Client: Which surface does my minibinder cover on its target, a cupin type-2 domain-containing protein from Candidatus Woykebacteria?

Target sequence: MKFITEEDILTGEGWVQDKGYKKKVLLEDASGGTILQINIANPKTTLPAHHHKSMKEWVFVLSGEAILIINDNKFPMKPNELITIEPNEIHTVRNDSTEEFKYLVFKSNIEKDDKFEV

Starting binder: MITLREFLEEVEEDAREARRRARSGELREDARALEEEARRLLRELEEAEASGESSEERRRRQNRAALIAFIFMFALAPMVKNE

Modelled complex:
């Protein structure tokens, strides 16, 4: 079983810039429809809202604080807190702070053309 | 919202279910090892909480435990989904 540290995942290459955040895939099994990745949301940024028909996400906060908005419910998130996002739940991250918000995302049941923007 | 302890308990249960459903000795052995490691992480979480560690030490330790737990979920997904 592989052993990875927080420092290992935060350093090095593999970062992809997206709108308001960057992400890095840590583990991926395309045939099994799973991804483990790390995201870093910019300070003072609200990410675009979206949902998935099939994919489920687990979010765990590594550092920083932000608000996860799931449907119309706001969930303030602090380090070491974990939340799940079910299929069809509209969600986004709002980072009102001056610090980066760093979080792990595990995705399962990933299917093609499954992301729907709001 | 769930706590890291609750999440690790779910990982342990998923590993136990994968062990029970395993179609081969190799899969069953892999699932048993993951179940044991999840249980060990739970014990470590409880023992460290009693230790008087600093807030930063606790954050880093819990981040590491969560990362390992997600790696376990990644490994378990094909065992549970395809069983």

Consultant: It covers a largely hydrophobic face of strands, including the target's L27, W58, F60, L82 and F106, bordered by polar E6 and N80. The binder's third helix supplies most contacts, helped by its N-terminal region. All structures and binding effects here are computed, not measured.

Client: Each variant builds on the working design, the best so far. Is E37D+M73F a predicted downgrade? Binder E37 has no steady contact, and M73 rests on the target's W58 and F106.

Consultant: Yes, a downgrade. F73 keeps both partners, and D37 grazes the target's M1. Binder F70 picks up target L82, while binder L67 loses target I9. These shifts don't clearly explain the decline.

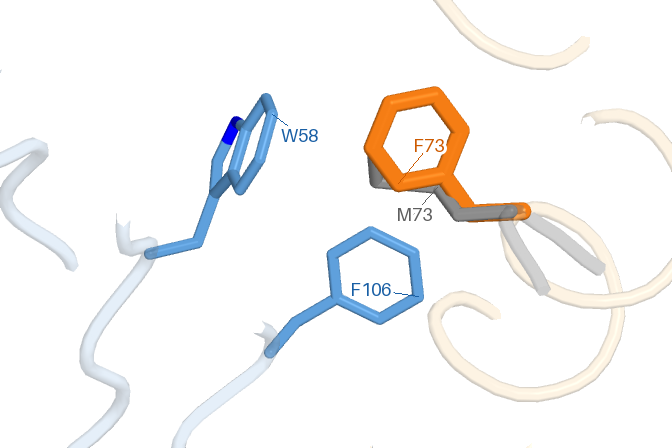
M73F beside the target's W58 and F106, with the old side chain gray, the new one orange and target residues blue. In every panel, a dashed line is a polar contact in that particular model; the text follows the consensus of the predictions, so the two can differ.

Client: In which direction does F7Y+R64A push predicted binding? Binder F7 lies against the target's W58 and L82, and R64 against its F3.

Consultant: Sharply downward, with no reliable binding arrangement. Tyrosine may bring a hydroxyl into a greasy contact, while alanine probably cannot reach target F3.

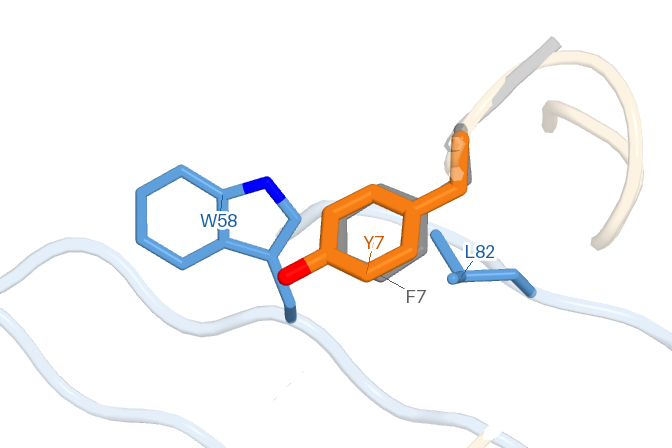
F7Y with the target's W58 and L82.

Client: Say we engineer in F70W+K81R. Binder F70 nestles among the target's L36, W58, F60, L104 and F106, and K81 hydrogen-bonds to its G32 backbone. Gain, loss or no real change?

Consultant: A large predicted loss, and the binder's placement becomes uncertain. Tryptophan may be too bulky for that hydrophobic cluster, though the arginine could contribute.

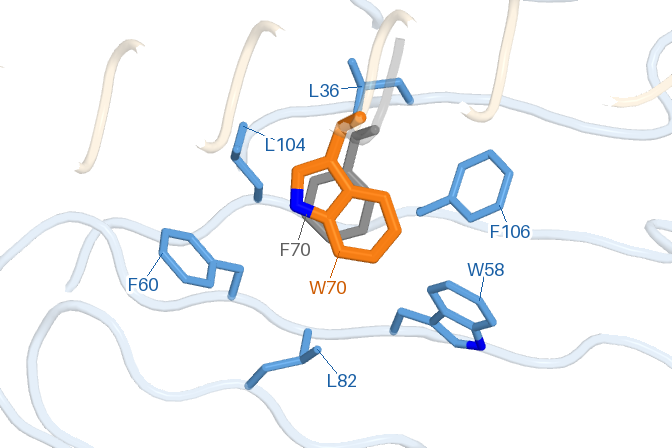
F70W among the target's L36, W58, F60, L104 and F106.

Client: Does F70Y+M73Y weaken or strengthen the association? Both original residues touch the target's W58 and F106.

Consultant: It greatly weakens it in the prediction, leaving no trustworthy pose. Burying hydroxyls without hydrogen-bond partners is costly, which may be the problem here.

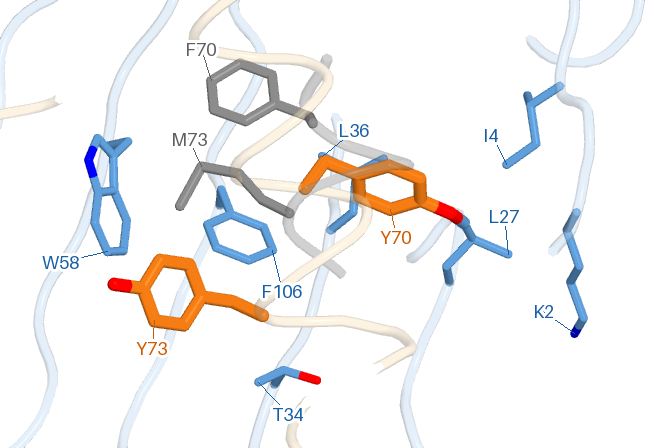
F70Y+M73Y near the target's L36, W58 and F106.

Client: Should R59V+N63V count as a downgrade? Binder R59 forms a salt bridge with target E6 and touches target P79. N63 hydrogen-bonds to target E6 and N80, and both bond to the target's L62 backbone.

Consultant: Yes, a severe predicted downgrade, without a dependable complex. Valine side chains offer neither charge nor hydrogen bonds, so this polar network presumably disappears.

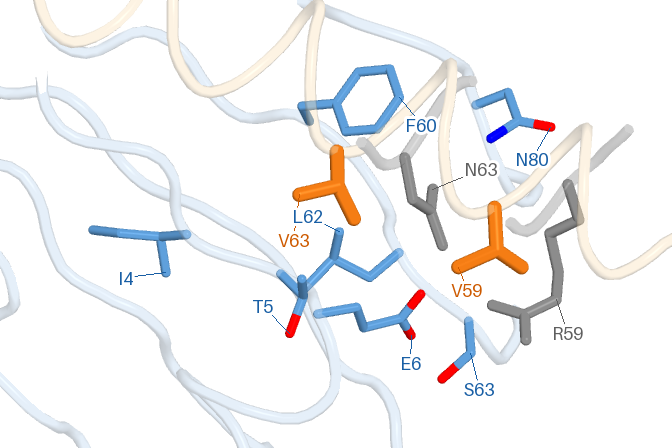
R59V+N63V laid onto the earlier design's pose, near the target's E6, L62 and N80.

Client: Which way does L4E+F74V move binding? Binder L4 just brushes target F60, while F74 spans the target's L27, E28, D29, T34 and F106.

Consultant: Far downward, by prediction, and no clear pose emerges. Valine probably covers too little of that broad patch, and glutamate puts charge near a hydrophobic surface.

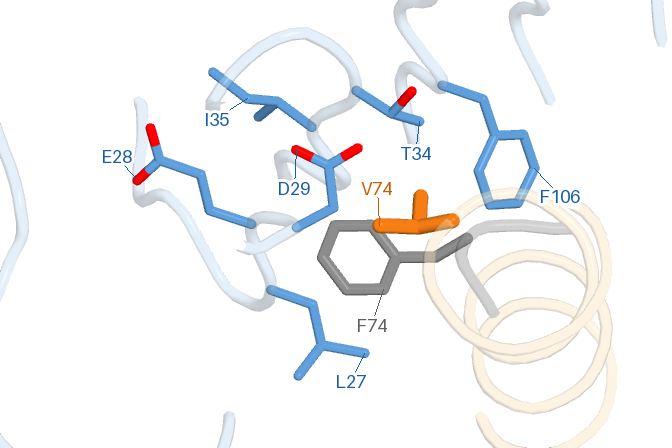
F74V with the target's L27, E28, D29, T34 and F106.

Client: Suppose we make L67K+F74W. Binder L67 contacts the target's I4, T5, I9 and L104, and F74 covers the patch just described. Gain or loss?

Consultant: A heavy predicted loss, with the docking unresolved. Lysine may bury a charge among aliphatic side chains, and tryptophan may not fit where phenylalanine does.

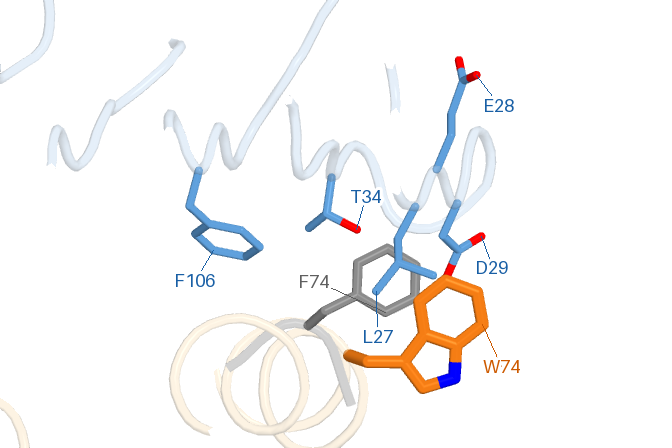
F74W laid onto the earlier design's pose, beside the target's L27, T34 and F106.

Client: Does R58K+Q62L weaken or strengthen the association? Binder R58 has no consistent partner, and Q62 leans on target N80.

Consultant: It strengthens the predicted association, and this becomes the working design. Binder L62 still leans on target N80, K58 grazes it, and binder L4 now packs against target F60. Leucine favors helices and may seat this edge better, but neither substitution can be credited alone.

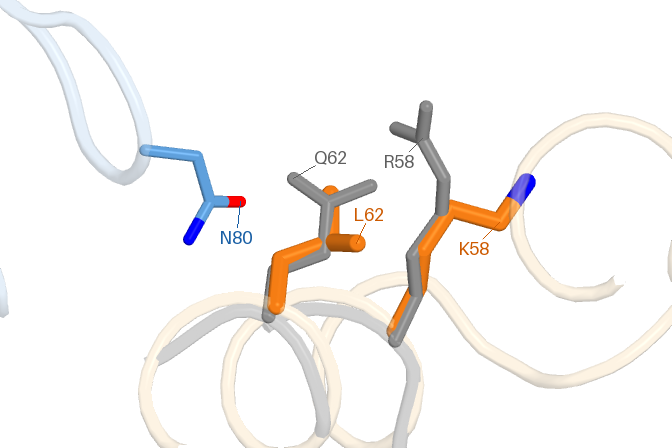
R58K+Q62L beside the target's N80.

Client: Would L4Y+A66G be a downgrade from that design? Both original residues touch target F60.

Consultant: Yes, a major predicted downgrade, with no convincing pose. Glycine removes a contacting methyl group and tends to destabilize helices, while tyrosine may crowd the site.

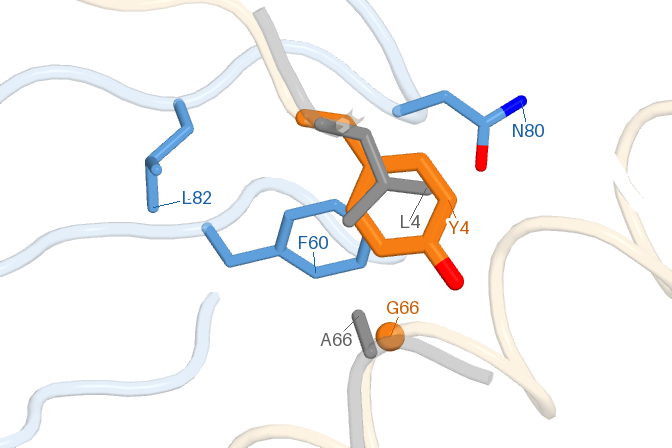
L4Y+A66G near the target's F60, N80 and L82.

Client: Where does L4A+I71F send binding? Binder L4 meets target F60, and I71 meets target L27.

Consultant: Steeply downward in the model, which cannot place the binder confidently. Alanine may leave a gap, and phenylalanine may need more room than is available.

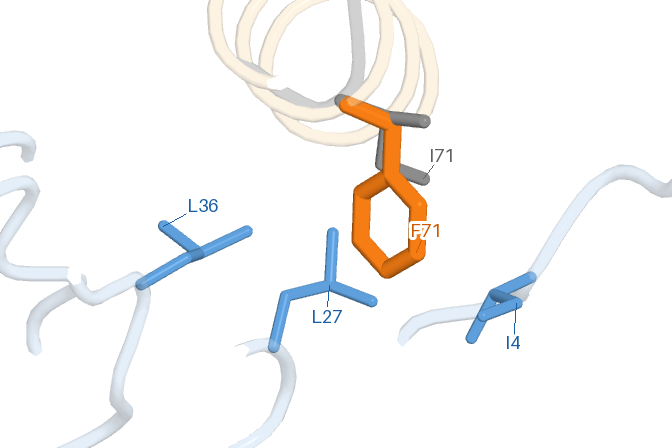
I71F with the target's I4, L27 and L36.

Client: Say we introduce F70Y+F74M, replacing the binder rings that cover the target's W58–F60 cluster and L27–T34 patch. Gain, loss or neither?

Consultant: A large predicted loss. The binder adopts a different pose, where Y70 has no steady contact and M74 touches target W58. This suggests that the original rings help fix the helix's position.

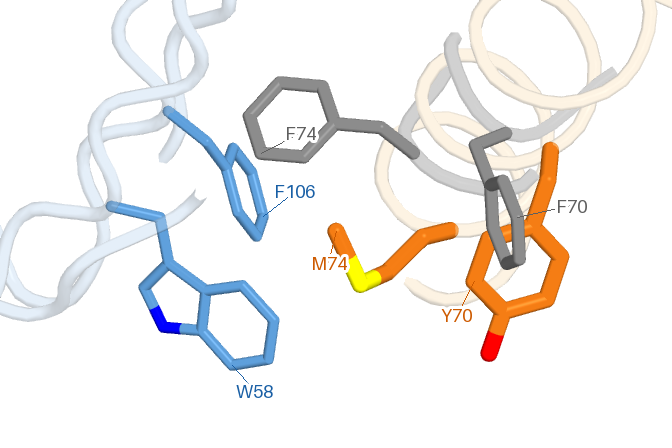
F70Y+F74M near the target's W58 and F106, with the old binder laid onto the new pose.

Client: Does R59Y+L67Y loosen or tighten the association? Binder R59 pairs with target E6, and L67 sits against the target's I4, T5, I9 and L104.

Consultant: It loosens it greatly, as modelled. Y59 keeps the bond to the target's L62 backbone, and Y67 touches the target's I9, L26, L62 and L104. However, the salt bridge goes, as does binder N63's hydrogen bond to target E6. The new packing apparently cannot compensate.

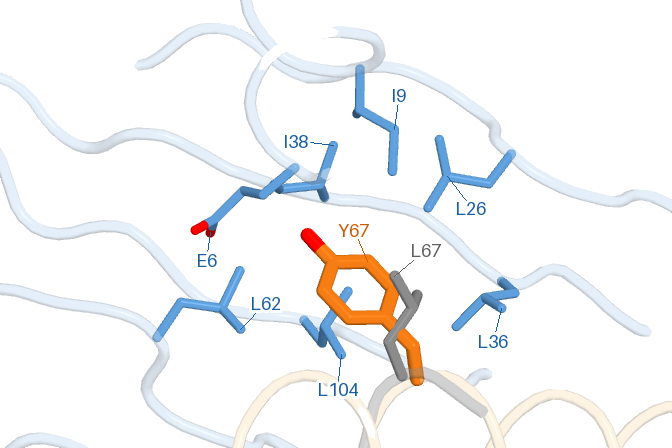
L67Y among the target's E6, I9, L26, L62 and L104.

Client: Is N63Y+I68V a step down? Binder N63 bonds to the target's E6, N80 and L62 backbone, and I68 touches its F3.

Consultant: Yes, a long predicted step down, with no secure placement. A tyrosine ring probably cannot reproduce asparagine's compact hydrogen bonding, and valine may reduce packing.

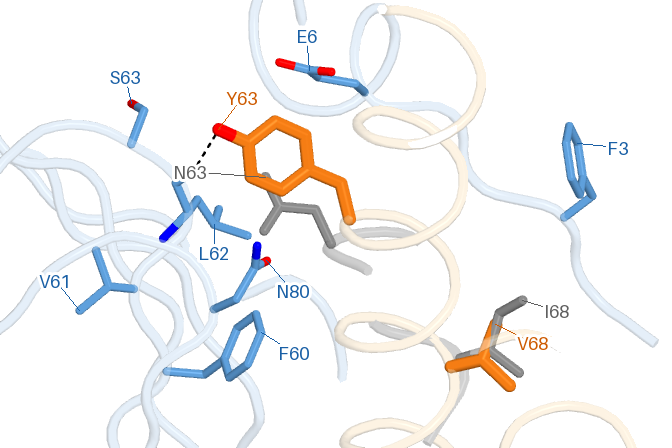
N63Y+I68V near the target's F3, E6, L62 and N80.

Client: In which direction does F7W+M73V push binding? Binder F7 touches the target's W58 and L82, and M73 its W58 and F106.

Consultant: Strongly downward, in the prediction. W7 retains only target L82, and V73 only target F106. Binder F72 gains target M1, while binder F70 loses target L104. Both substituted positions let go of target W58, a plausible cause.

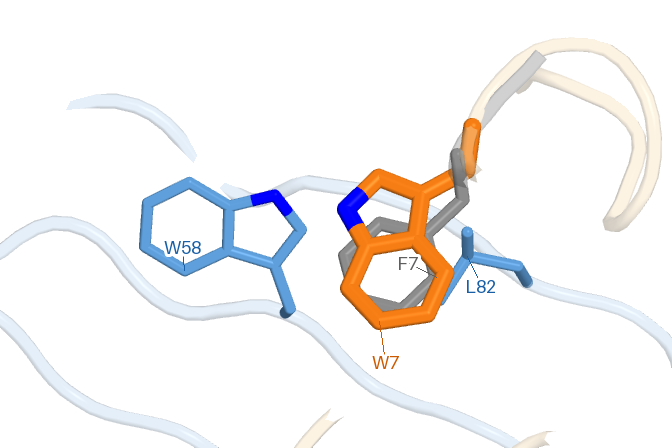
F7W beside the target's W58 and L82.

Client: Say we try L62M+A66L, where binder L62 rests on target N80 and A66 on target F60. Gain, loss or no real change?

Consultant: A large computed loss, without a credible pose. Leucine may wedge the helix away from target F60. With the earlier glycine variant, this hints that alanine is the fitting size, though both carry a second substitution.

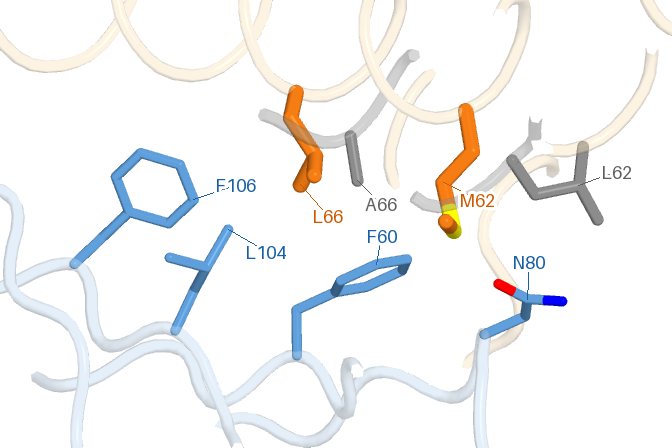
L62M+A66L near the target's F60, N80, L104 and F106.

Client: Does A48I+M73F weaken or strengthen the association? Binder A48 makes no steady target contact, and M73 lies on the target's W58 and F106.

Consultant: It strengthens predicted binding and becomes the working design. I48 stays off the target, F73 keeps both aromatic partners, and binder F70 trades target L104 for L82. Ring packing or a steadier binder fold might help. Yet M73F also appears in the weaker E37D variant, on a different background, so its own effect remains unsettled.

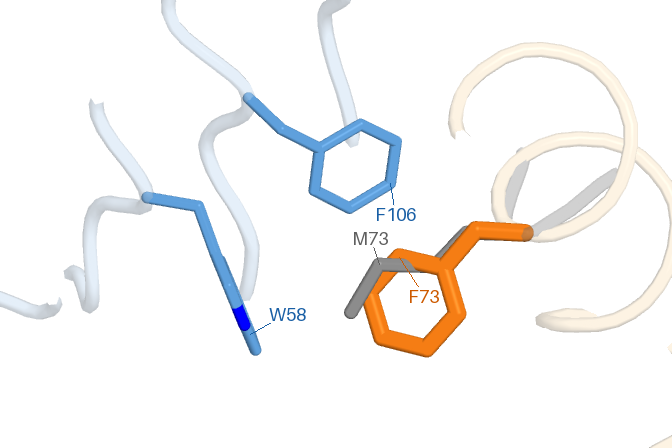
M73F against the target's W58 and F106.

Client: Should E12V+I71T be considered a downgrade? Binder E12 has no lasting target contact, and I71 touches target L27.

Consultant: No, essentially a lateral move in predicted binding, so the working design stays. V12 remains off the target, and T71 still touches target L27. Threonine branches like isoleucine, which may preserve the fit.

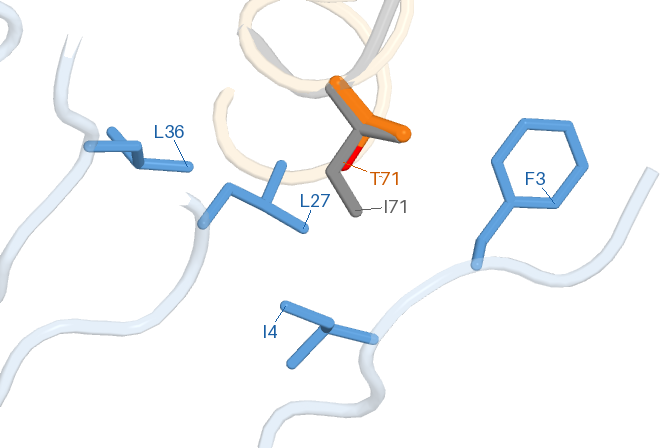
I71T near the target's F3, I4, L27 and L36.

Client: Which way does R59Q+N63F push binding? These binder positions hold the polar links to the target's E6, N80 and L62 backbone.

Consultant: Far downward by prediction, with no reliable complex. Glutamine lacks the charge for a salt bridge, and phenylalanine cannot supply asparagine's hydrogen bonds.

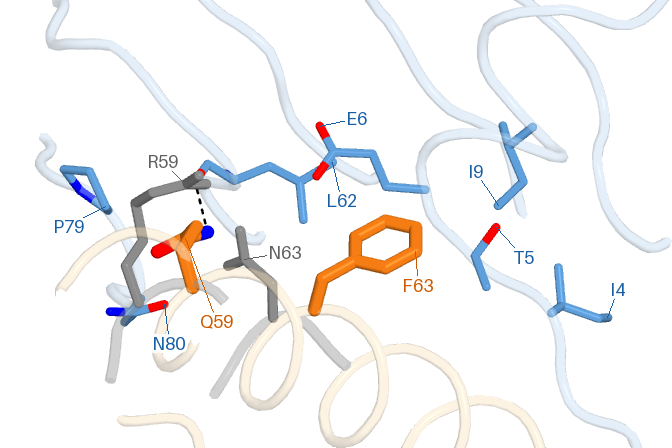
R59Q+N63F near the target's E6, L62, P79 and N80.

Client: Which design is best overall?

Consultant: The one carrying A48I+R58K+Q62L+M73F. It is predicted to bind far better than the start, with a confidently modelled interface.

Final sequence: MITLREFLEEVEEDAREARRRARSGELREDARALEEEARRLLRELEEIEASGESSEEKRRRLNRAALIAFIFFFALAPMVKNE

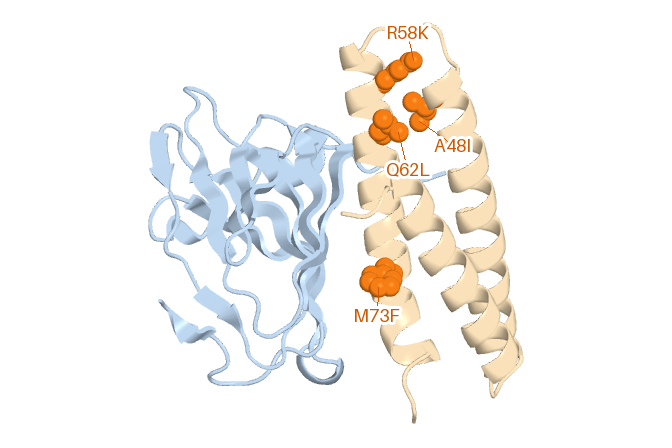
The final complex, with the target pale blue, the binder pale orange and side chains that differ from the start as orange spheres.

Client: What does this target want from a binder?

Consultant: The predictions favor closely fitted hydrophobic packing with a polar anchor, though paired substitutions limit conclusions about single positions. On the binder, they favor phenylalanine at 7, 70 and 74, leucine at 4 and 67, and small A66 over target F60. Methionine or phenylalanine at 73 reaches the target's W58 and F106, while isoleucine or threonine suits 71. Binder R59 and N63 supply the charge and hydrogen bonds around the target's E6, N80 and L62 backbone, with K58 and L62 nearby in the best binder. The predictions argue against removing that polar pair, adding charges or hydroxyls to the central hydrophobic contacts, and enlarging or shrinking the key phenylalanines.